# Substitutions in a minibinder against a Clostridium thermarum DUF6385 protein

The binder covers a largely hydrophobic, loop-rich surface of the DUF6385 domain-containing protein from Clostridium thermarum. All structures and changes in binding described here are computer predictions, not measurements.

Target sequence: MLTKKNTIYTGDAGKQFKESCYKVTTSANYCNSKEVNTSQYSIITFFAVNEGGDCATVKLQISPNNSLYIDDGDQVVIKPGEMKAFVPVIFAKYTRLCYKSLGSNSTILKIIIQGWV

Starting design, 68 residues: SLERRVREAAALLSPDRARQLRQAEREFRGMSNIELADKIAEILDGVTDKETIRNVLLAFTAMPREAQ

Structure prediction before any mutation:
Amino acid sequence: MLTKKNTIYTGDAGKQFKESCYKVTTSANYCNSKEVNTSQYSIITFFAVNEGGDCATVKLQISPNNSLYIDDGDQVVIKPGEMKAFVPVIFAKYTRLCYKSLGSNSTILKIIIQGWV
Amino acid sequence: SLERRVREAAALLSPDRARQLRQAEREFRGMSNIELADKIAEILDGVTDKETIRNVLLAFTAMPREAQ
């Protein structure tokens, strides 16, 4: 069972830094991370860390309504031990990561979401 | 430019939705990001064409916002 950690830090002038961290296992088909309402953030970054032994393919998607999603940028390959960062370029209410195995074997991705609200 | 992005997105929308987009273009300076996101959802309600969705989102991305 994957454990999710959520942390809120309140800084000067009442700004809040939010952090979310959890792990997923890739499969042959794209799976989606839990969506984030990114219209609430002034700055947000998604990270994917490949903690397993095989490559993963990861991309960012955006949506106005959490029903239909389009890609925000190209997919990337994340090798074992690598981390990649994703920052949405297109303004939208919802943002998520999509991920899959590159090859026939699964891997484990740690997803980290950080930003200011 | 914002004008070009709005024109391109409006060309893919029904007349009623295009009017809503042009209204948002006139009004965005008084709107928060949350309000803009809700307006986008209204304009795109029931729209399934991904090219149309992308172009509308690009138009709103081009709208400058006071909160940075």

Helix 3 of the binder lies against target Phe91, Lys93 and Pro64, while helix 4 meets a stretch that includes target Ile62, Leu68, Ile70 and Ile90. Every substitution is in the binder. Each trial is built on and compared with the baseline, the best design so far.

Trial 1. Asn33 to Gln with Leu44 to Val, both in helix 3, gives a better predicted binder. Gln33 keeps the packing on target Phe91 and adds hydrogen bonds to the backbone of target Ser39 and Tyr41, plausibly through its longer reach. Val44, like the leucine, rests on target Pro64, and binder Lys50 replaces Thr48 against target Leu68. Neither substitution can be credited alone, and both enter the baseline.

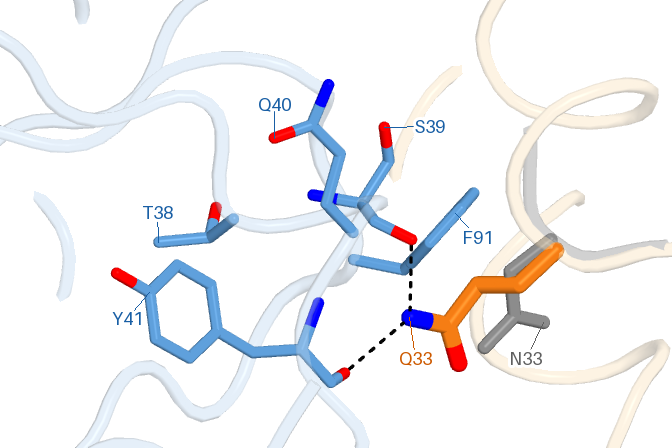
Asn33 to Gln beside target Ser39, Tyr41 and Phe91, with the old side chain gray, the new one orange and target residues blue. In every panel, a dashed line is a polar contact in that particular model; the discussion ignores those that don't recur across predictions.

Trial 2. With Leu57 to Ser in helix 4, the design is predicted to bind more weakly. The leucine sits among target Ile62, Pro64, Ile70, Ile90 and Ala92, a greasy patch that the small, polar serine only grazes. Binder Arg54 also loses its hydrogen bond to the backbone of target Asp71. New contacts with target Gln40 and Asn65 evidently do not compensate, and Leu57 stays.

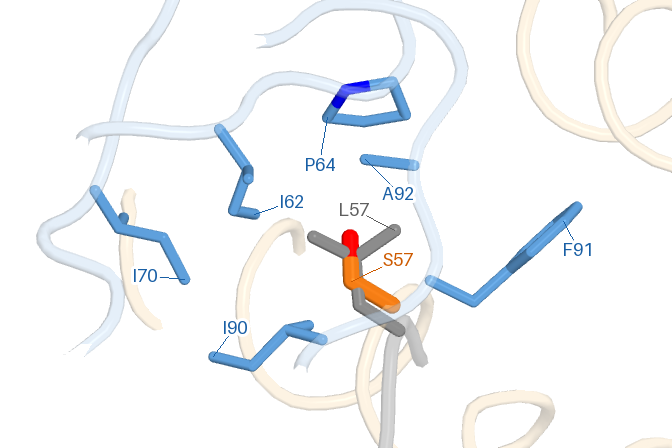
Leu57 to Ser among target Ile62, Pro64, Ile70, Ile90 and Ala92.

Trial 3. Gln33 to Glu with Ala37 to Pro, in helix 3, makes a poorer predicted binder. Glu33 loses the backbone hydrogen bonds and the contact with target Phe91, perhaps because a carboxylate cannot donate hydrogen bonds as an amide can. Pro37 still touches target Phe91 and Lys93 and adds Ser39, but may strain the helix. Either could be responsible, and neither is kept.

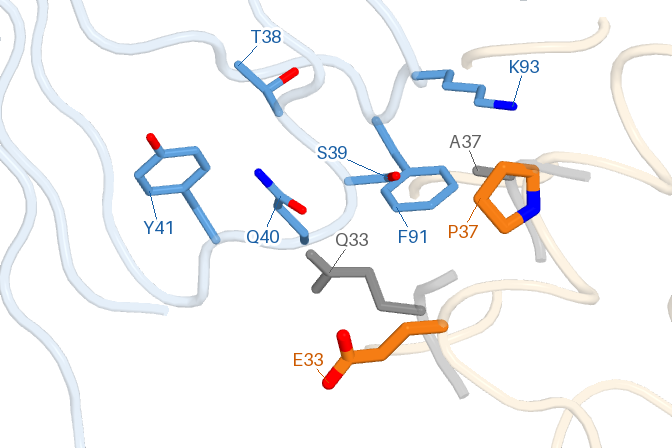
Gln33 to Glu and Ala37 to Pro near target Ser39, Tyr41, Phe91 and Lys93.

Trial 4. After Thr61 to Tyr in helix 4, the design is predicted to bind far more weakly. The threonine hydrogen-bonds to the backbone of target Phe91, whereas the variant cannot be placed on the target with confidence. A large ring probably does not fit so close to the target's main chain. The baseline is unchanged.

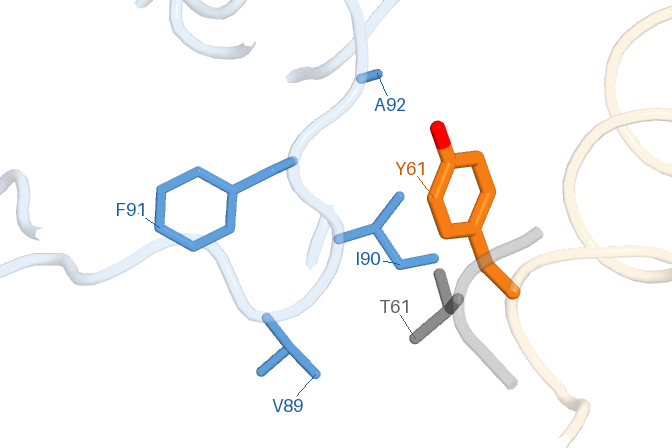
Thr61 to Tyr beside target Val89, Ile90, Phe91 and Ala92.

Trial 5. Thr61 to Ala yields a poorer predicted binder. Alanine has no hydroxyl to offer the backbone of target Phe91 and makes no lasting contact. Binder Lys50 and Leu57 also slip off target Leu68 and Ile90, respectively. Small size alone seems insufficient here, so Thr61 remains.

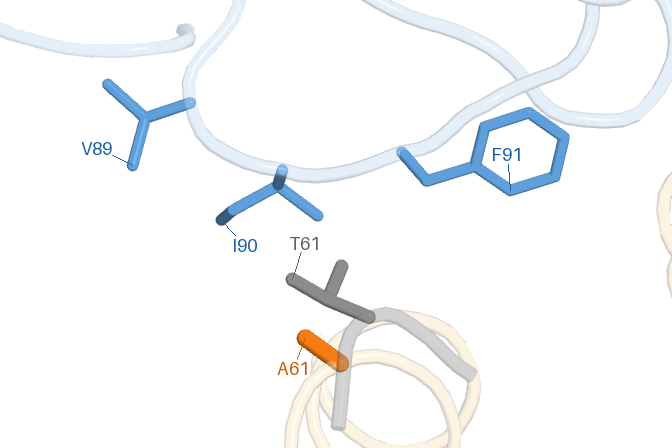
Thr61 to Ala beside target Val89, Ile90 and Phe91.

Trial 6. Leu57 to Ile produces a much poorer predicted binder. Isoleucine holds target Pro64 and Ile90 but loses Ile62, Ile70 and Ala92, and the hydrogen bond from binder Arg54 to target Asp71 disappears. The isomers differ in where they branch, which suggests that shape matters as well as hydrophobicity. The substitution is dropped.

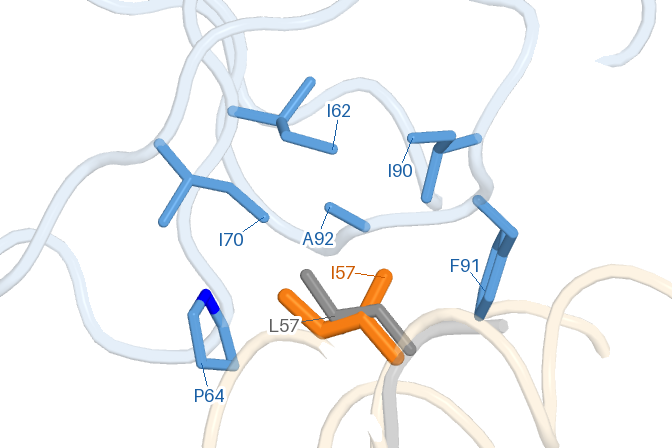
Leu57 to Ile among target Ile62, Pro64, Ile70, Ile90 and Ala92.

Trial 7. With Asp49 to Arg, in the loop between helices 3 and 4, the design is predicted to bind much more weakly. The aspartate only brushes target Leu68, yet the variant has no reliable binding position. The contacts do not explain this, though the charge reversal or added bulk may disturb the loop. Asp49 is retained.

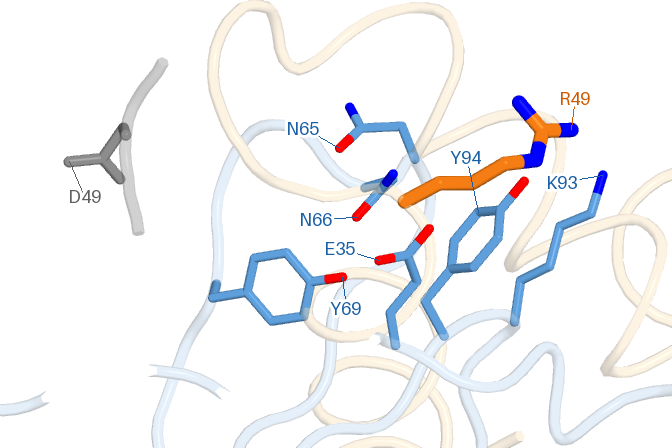
Asp49 to Arg, laid onto the baseline's pose, near target Asn65, Asn66, Tyr69 and Lys93.

Trial 8. Leu36 to Pro in helix 3 makes a far poorer predicted binder. The leucine lies against target Phe91, and with proline no convincing complex emerges. Proline removes a large nonpolar side chain and the backbone NH, so both packing and helix geometry may suffer. The baseline stands.

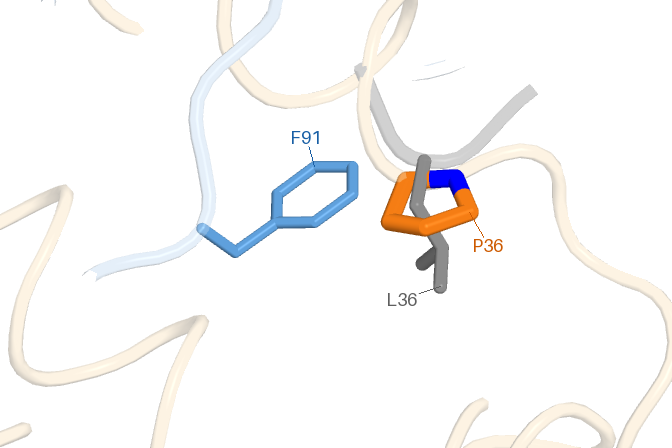
Leu36 to Pro next to target Phe91.

Trial 9. The design carrying Val47 to Ala, in the loop after helix 3, is predicted to bind more weakly. Valine makes only glancing contact with target Leu68, and alanine has no consistent partner. So small a change hardly accounts for the result; valine may instead support the binder's own loop. It stays in place.

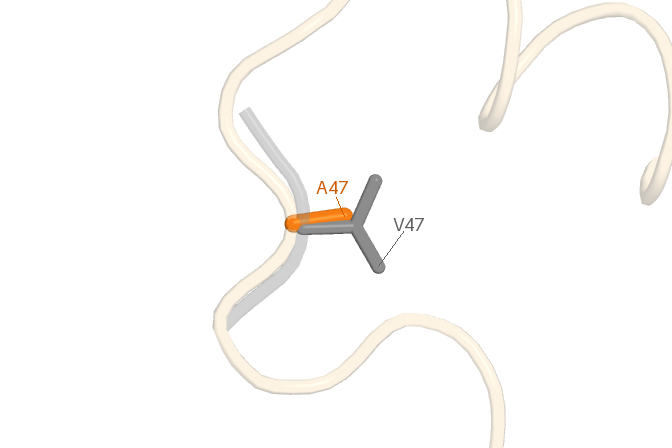
Val47 to Ala, with no target residue close enough to be drawn.

Trial 10. Phe60 to Met in helix 4 leaves predicted binding essentially unchanged. Methionine settles against target Phe91, which the phenylalanine scarcely reaches, but binder Leu36 and Ile40 lose their hold on that ring. Binder Ile34 picks up target Gln40. The gains and losses appear to cancel, and the baseline keeps Phe60.

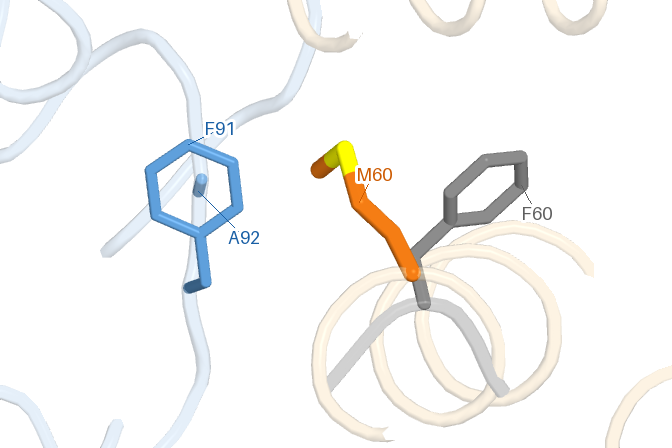
Phe60 to Met near target Phe91 and Ala92.

Trial 11. With Leu57 to Val, the design is predicted to bind far more weakly. Like isoleucine, valine retains only target Pro64 and Ile90, and binder Arg54 again loses its bond to target Asp71. Branching next to the backbone seems ill suited to this patch, although the contacts do not show why serine costs less. Valine is not adopted.

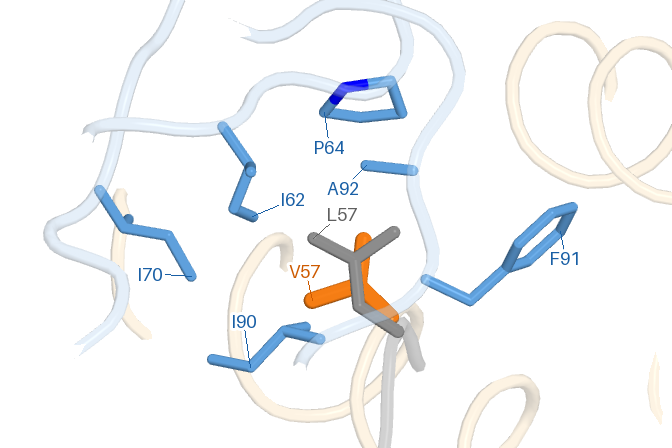
Leu57 to Val among target Ile62, Pro64, Ile70, Ile90 and Ala92.

Trial 12. Ala41 to Trp in helix 3 with Thr61 to Ile in helix 4 gives a much poorer predicted binder. No dependable arrangement of the complex results. Tryptophan adds bulk where alanine just reaches target Pro64, and isoleucine lacks the hydroxyl for the backbone of target Phe91. Their effects cannot be separated, and both are discarded.

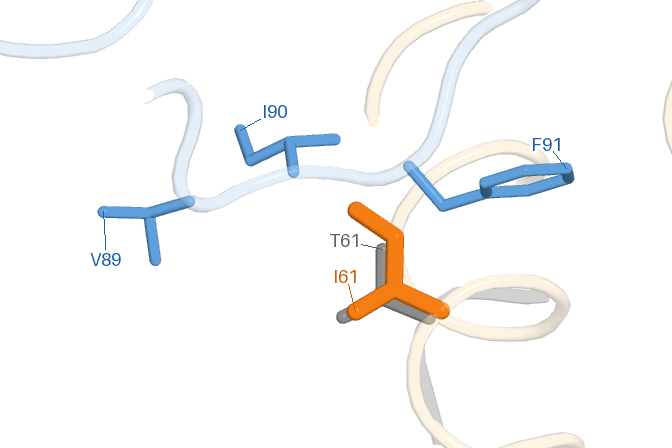
Thr61 to Ile, laid onto the baseline's pose, beside target Val89, Ile90 and Phe91.

Trial 13. With Ile34 to Pro in helix 3, the design is predicted to bind more tightly. Both side chains merely skim target Ser39, so the contacts offer no explanation. Proline is often accommodated in the first turn of a helix and may steady this one next to binder Gln33. Pro34 joins the baseline.

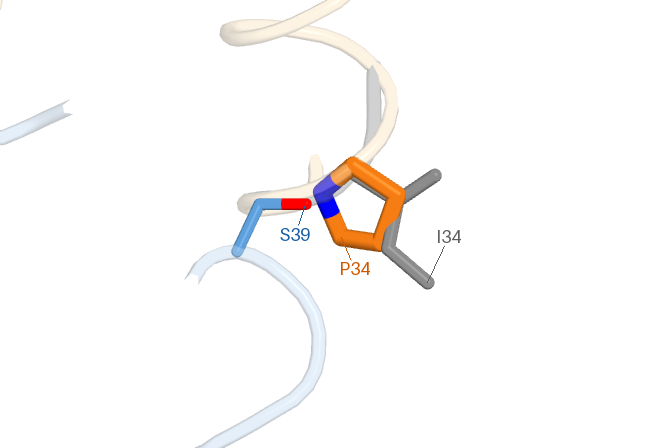
Ile34 to Pro near target Ser39.

Trial 14. Arg54 to Lys with Leu58 to Asn, both in helix 4, makes a far poorer predicted binder. Lys54 still lies on target Ile70 but lacks the arginine's hydrogen bond to the backbone of target Asp71. Polar Asn58 gives up most of the leucine's contact with target Ile90. Either loss could matter, and the pair is set aside.

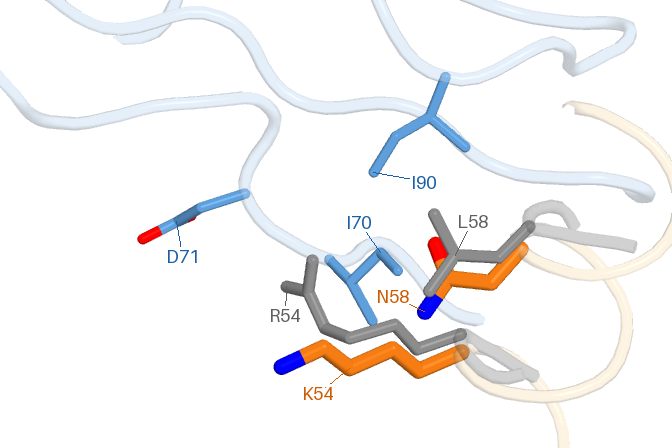
Arg54 to Lys and Leu58 to Asn near target Ile70, Asp71 and Ile90.

Trial 15. Pro64 to Arg, in binder helix 4, gives a design predicted to bind more tightly. The proline has no stable contact, whereas arginine lies against target Phe91. A long, positively charged side chain suits an aromatic ring, and removing proline may also help the helix. Arg64 is carried forward.

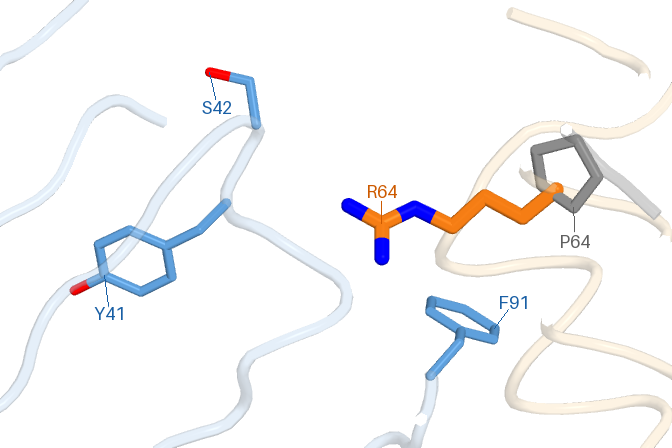
Binder Pro64 to Arg near target Tyr41, Ser42 and Phe91.

Trial 16. Leu57 to Phe yields a much poorer predicted binder. The ring keeps all the leucine's partners and adds target Ser63, while binder Arg64 gains a hydrogen bond to the backbone of target Ser42. However, binder Lys50 loses its bond to the backbone of target Tyr69, and binder Ile53 leaves target Pro64. The larger side chain may displace its neighbors, and Leu57 is kept.

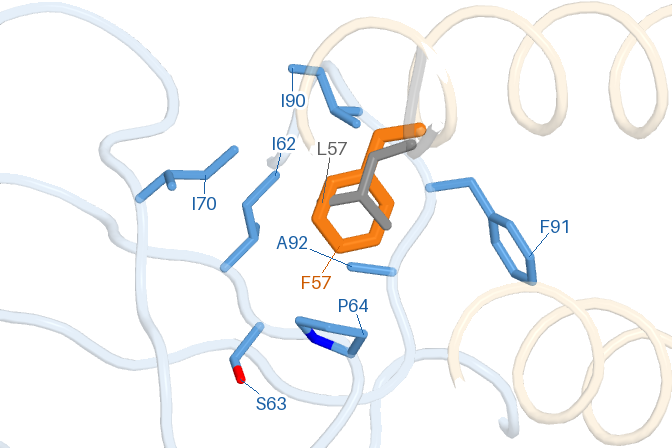
Leu57 to Phe among target Ile62, Ser63, Pro64, Ile70, Ile90 and Ala92.

Trial 17. With Ala37 to Asp in helix 3, the design is predicted to bind more weakly. Aspartate stays against target Lys93 and adds a hydrogen bond to target Ser39, whose backbone also bonds to binder Arg64. Meanwhile, binder Gln33 loses its bonds to the backbone of target Ser39 and Tyr41, and binder Leu36 leaves target Phe91. The new arrangement seems a poor exchange, so Ala37 remains.

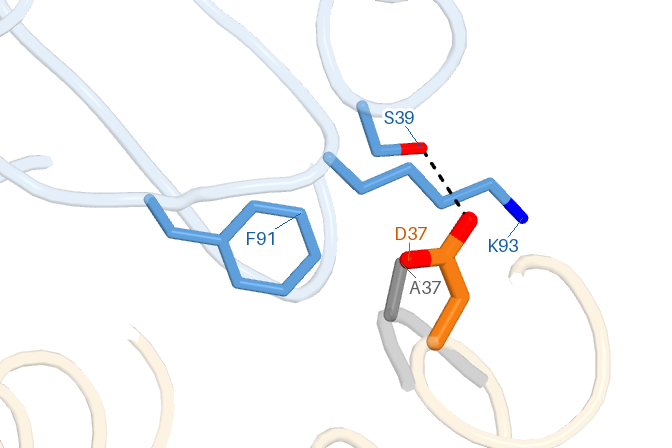
Ala37 to Asp near target Ser39, Phe91 and Lys93.

Trial 18. Arg64 to Lys makes no appreciable difference to predicted binding. Lysine rests on target Phe91 just as arginine does, suggesting that a long, basic side chain suffices without the guanidinium group. The baseline retains Arg64.

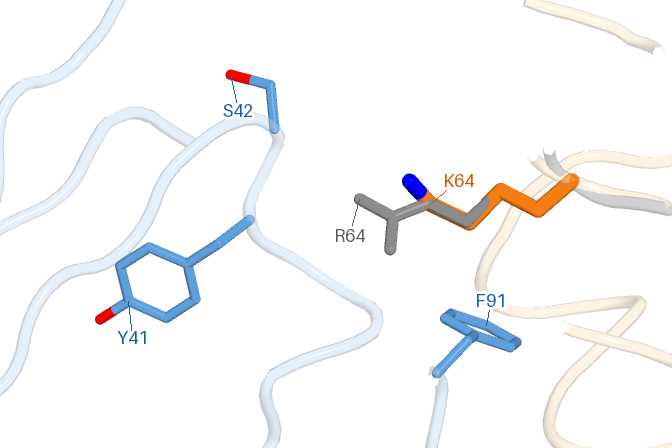
Arg64 to Lys near target Tyr41, Ser42 and Phe91.

The best design overall is that of trial 15, combining Asn33 to Gln, Ile34 to Pro, Leu44 to Val and Pro64 to Arg. It is a far better predicted binder than the starting design, and its interface is modelled with confidence.

Final design: SLERRVREAAALLSPDRARQLRQAEREFRGMSQPELADKIAEIVDGVTDKETIRNVLLAFTAMRREAQ

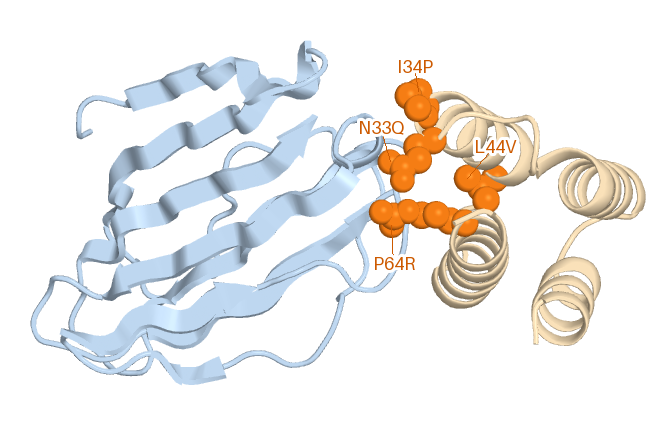
The whole final complex, with the target pale blue, the binder pale orange and the side chains that differ from the start as orange spheres.

The predictions favor a close hydrophobic fit bordered by hydrogen bonds to the target's backbone. Leucine at binder position 57 suits the patch formed by target Ile62, Pro64, Ile70, Ile90 and Ala92, with nonpolar Val44, Ile53 and Leu58 alongside. Target Phe91 is covered by binder Gln33, Leu36, Ile40 and a long, basic residue at 64. Binder Gln33, Lys50, Arg54 and Thr61 supply the backbone hydrogen bonds, while binder Asp38 forms a salt bridge with target Lys93 beside the small Ala37. Proline is favored at binder position 34, near the start of its helix.

In the binder, the predictions argue against smaller, beta-branched or aromatic replacements at 57, loss of the threonine at 61, proline at 36 and aspartate at 37. They also favor keeping loop residues Val47 and Asp49, although these hardly touch the target. New contacts are best avoided where they displace the existing backbone hydrogen bonds.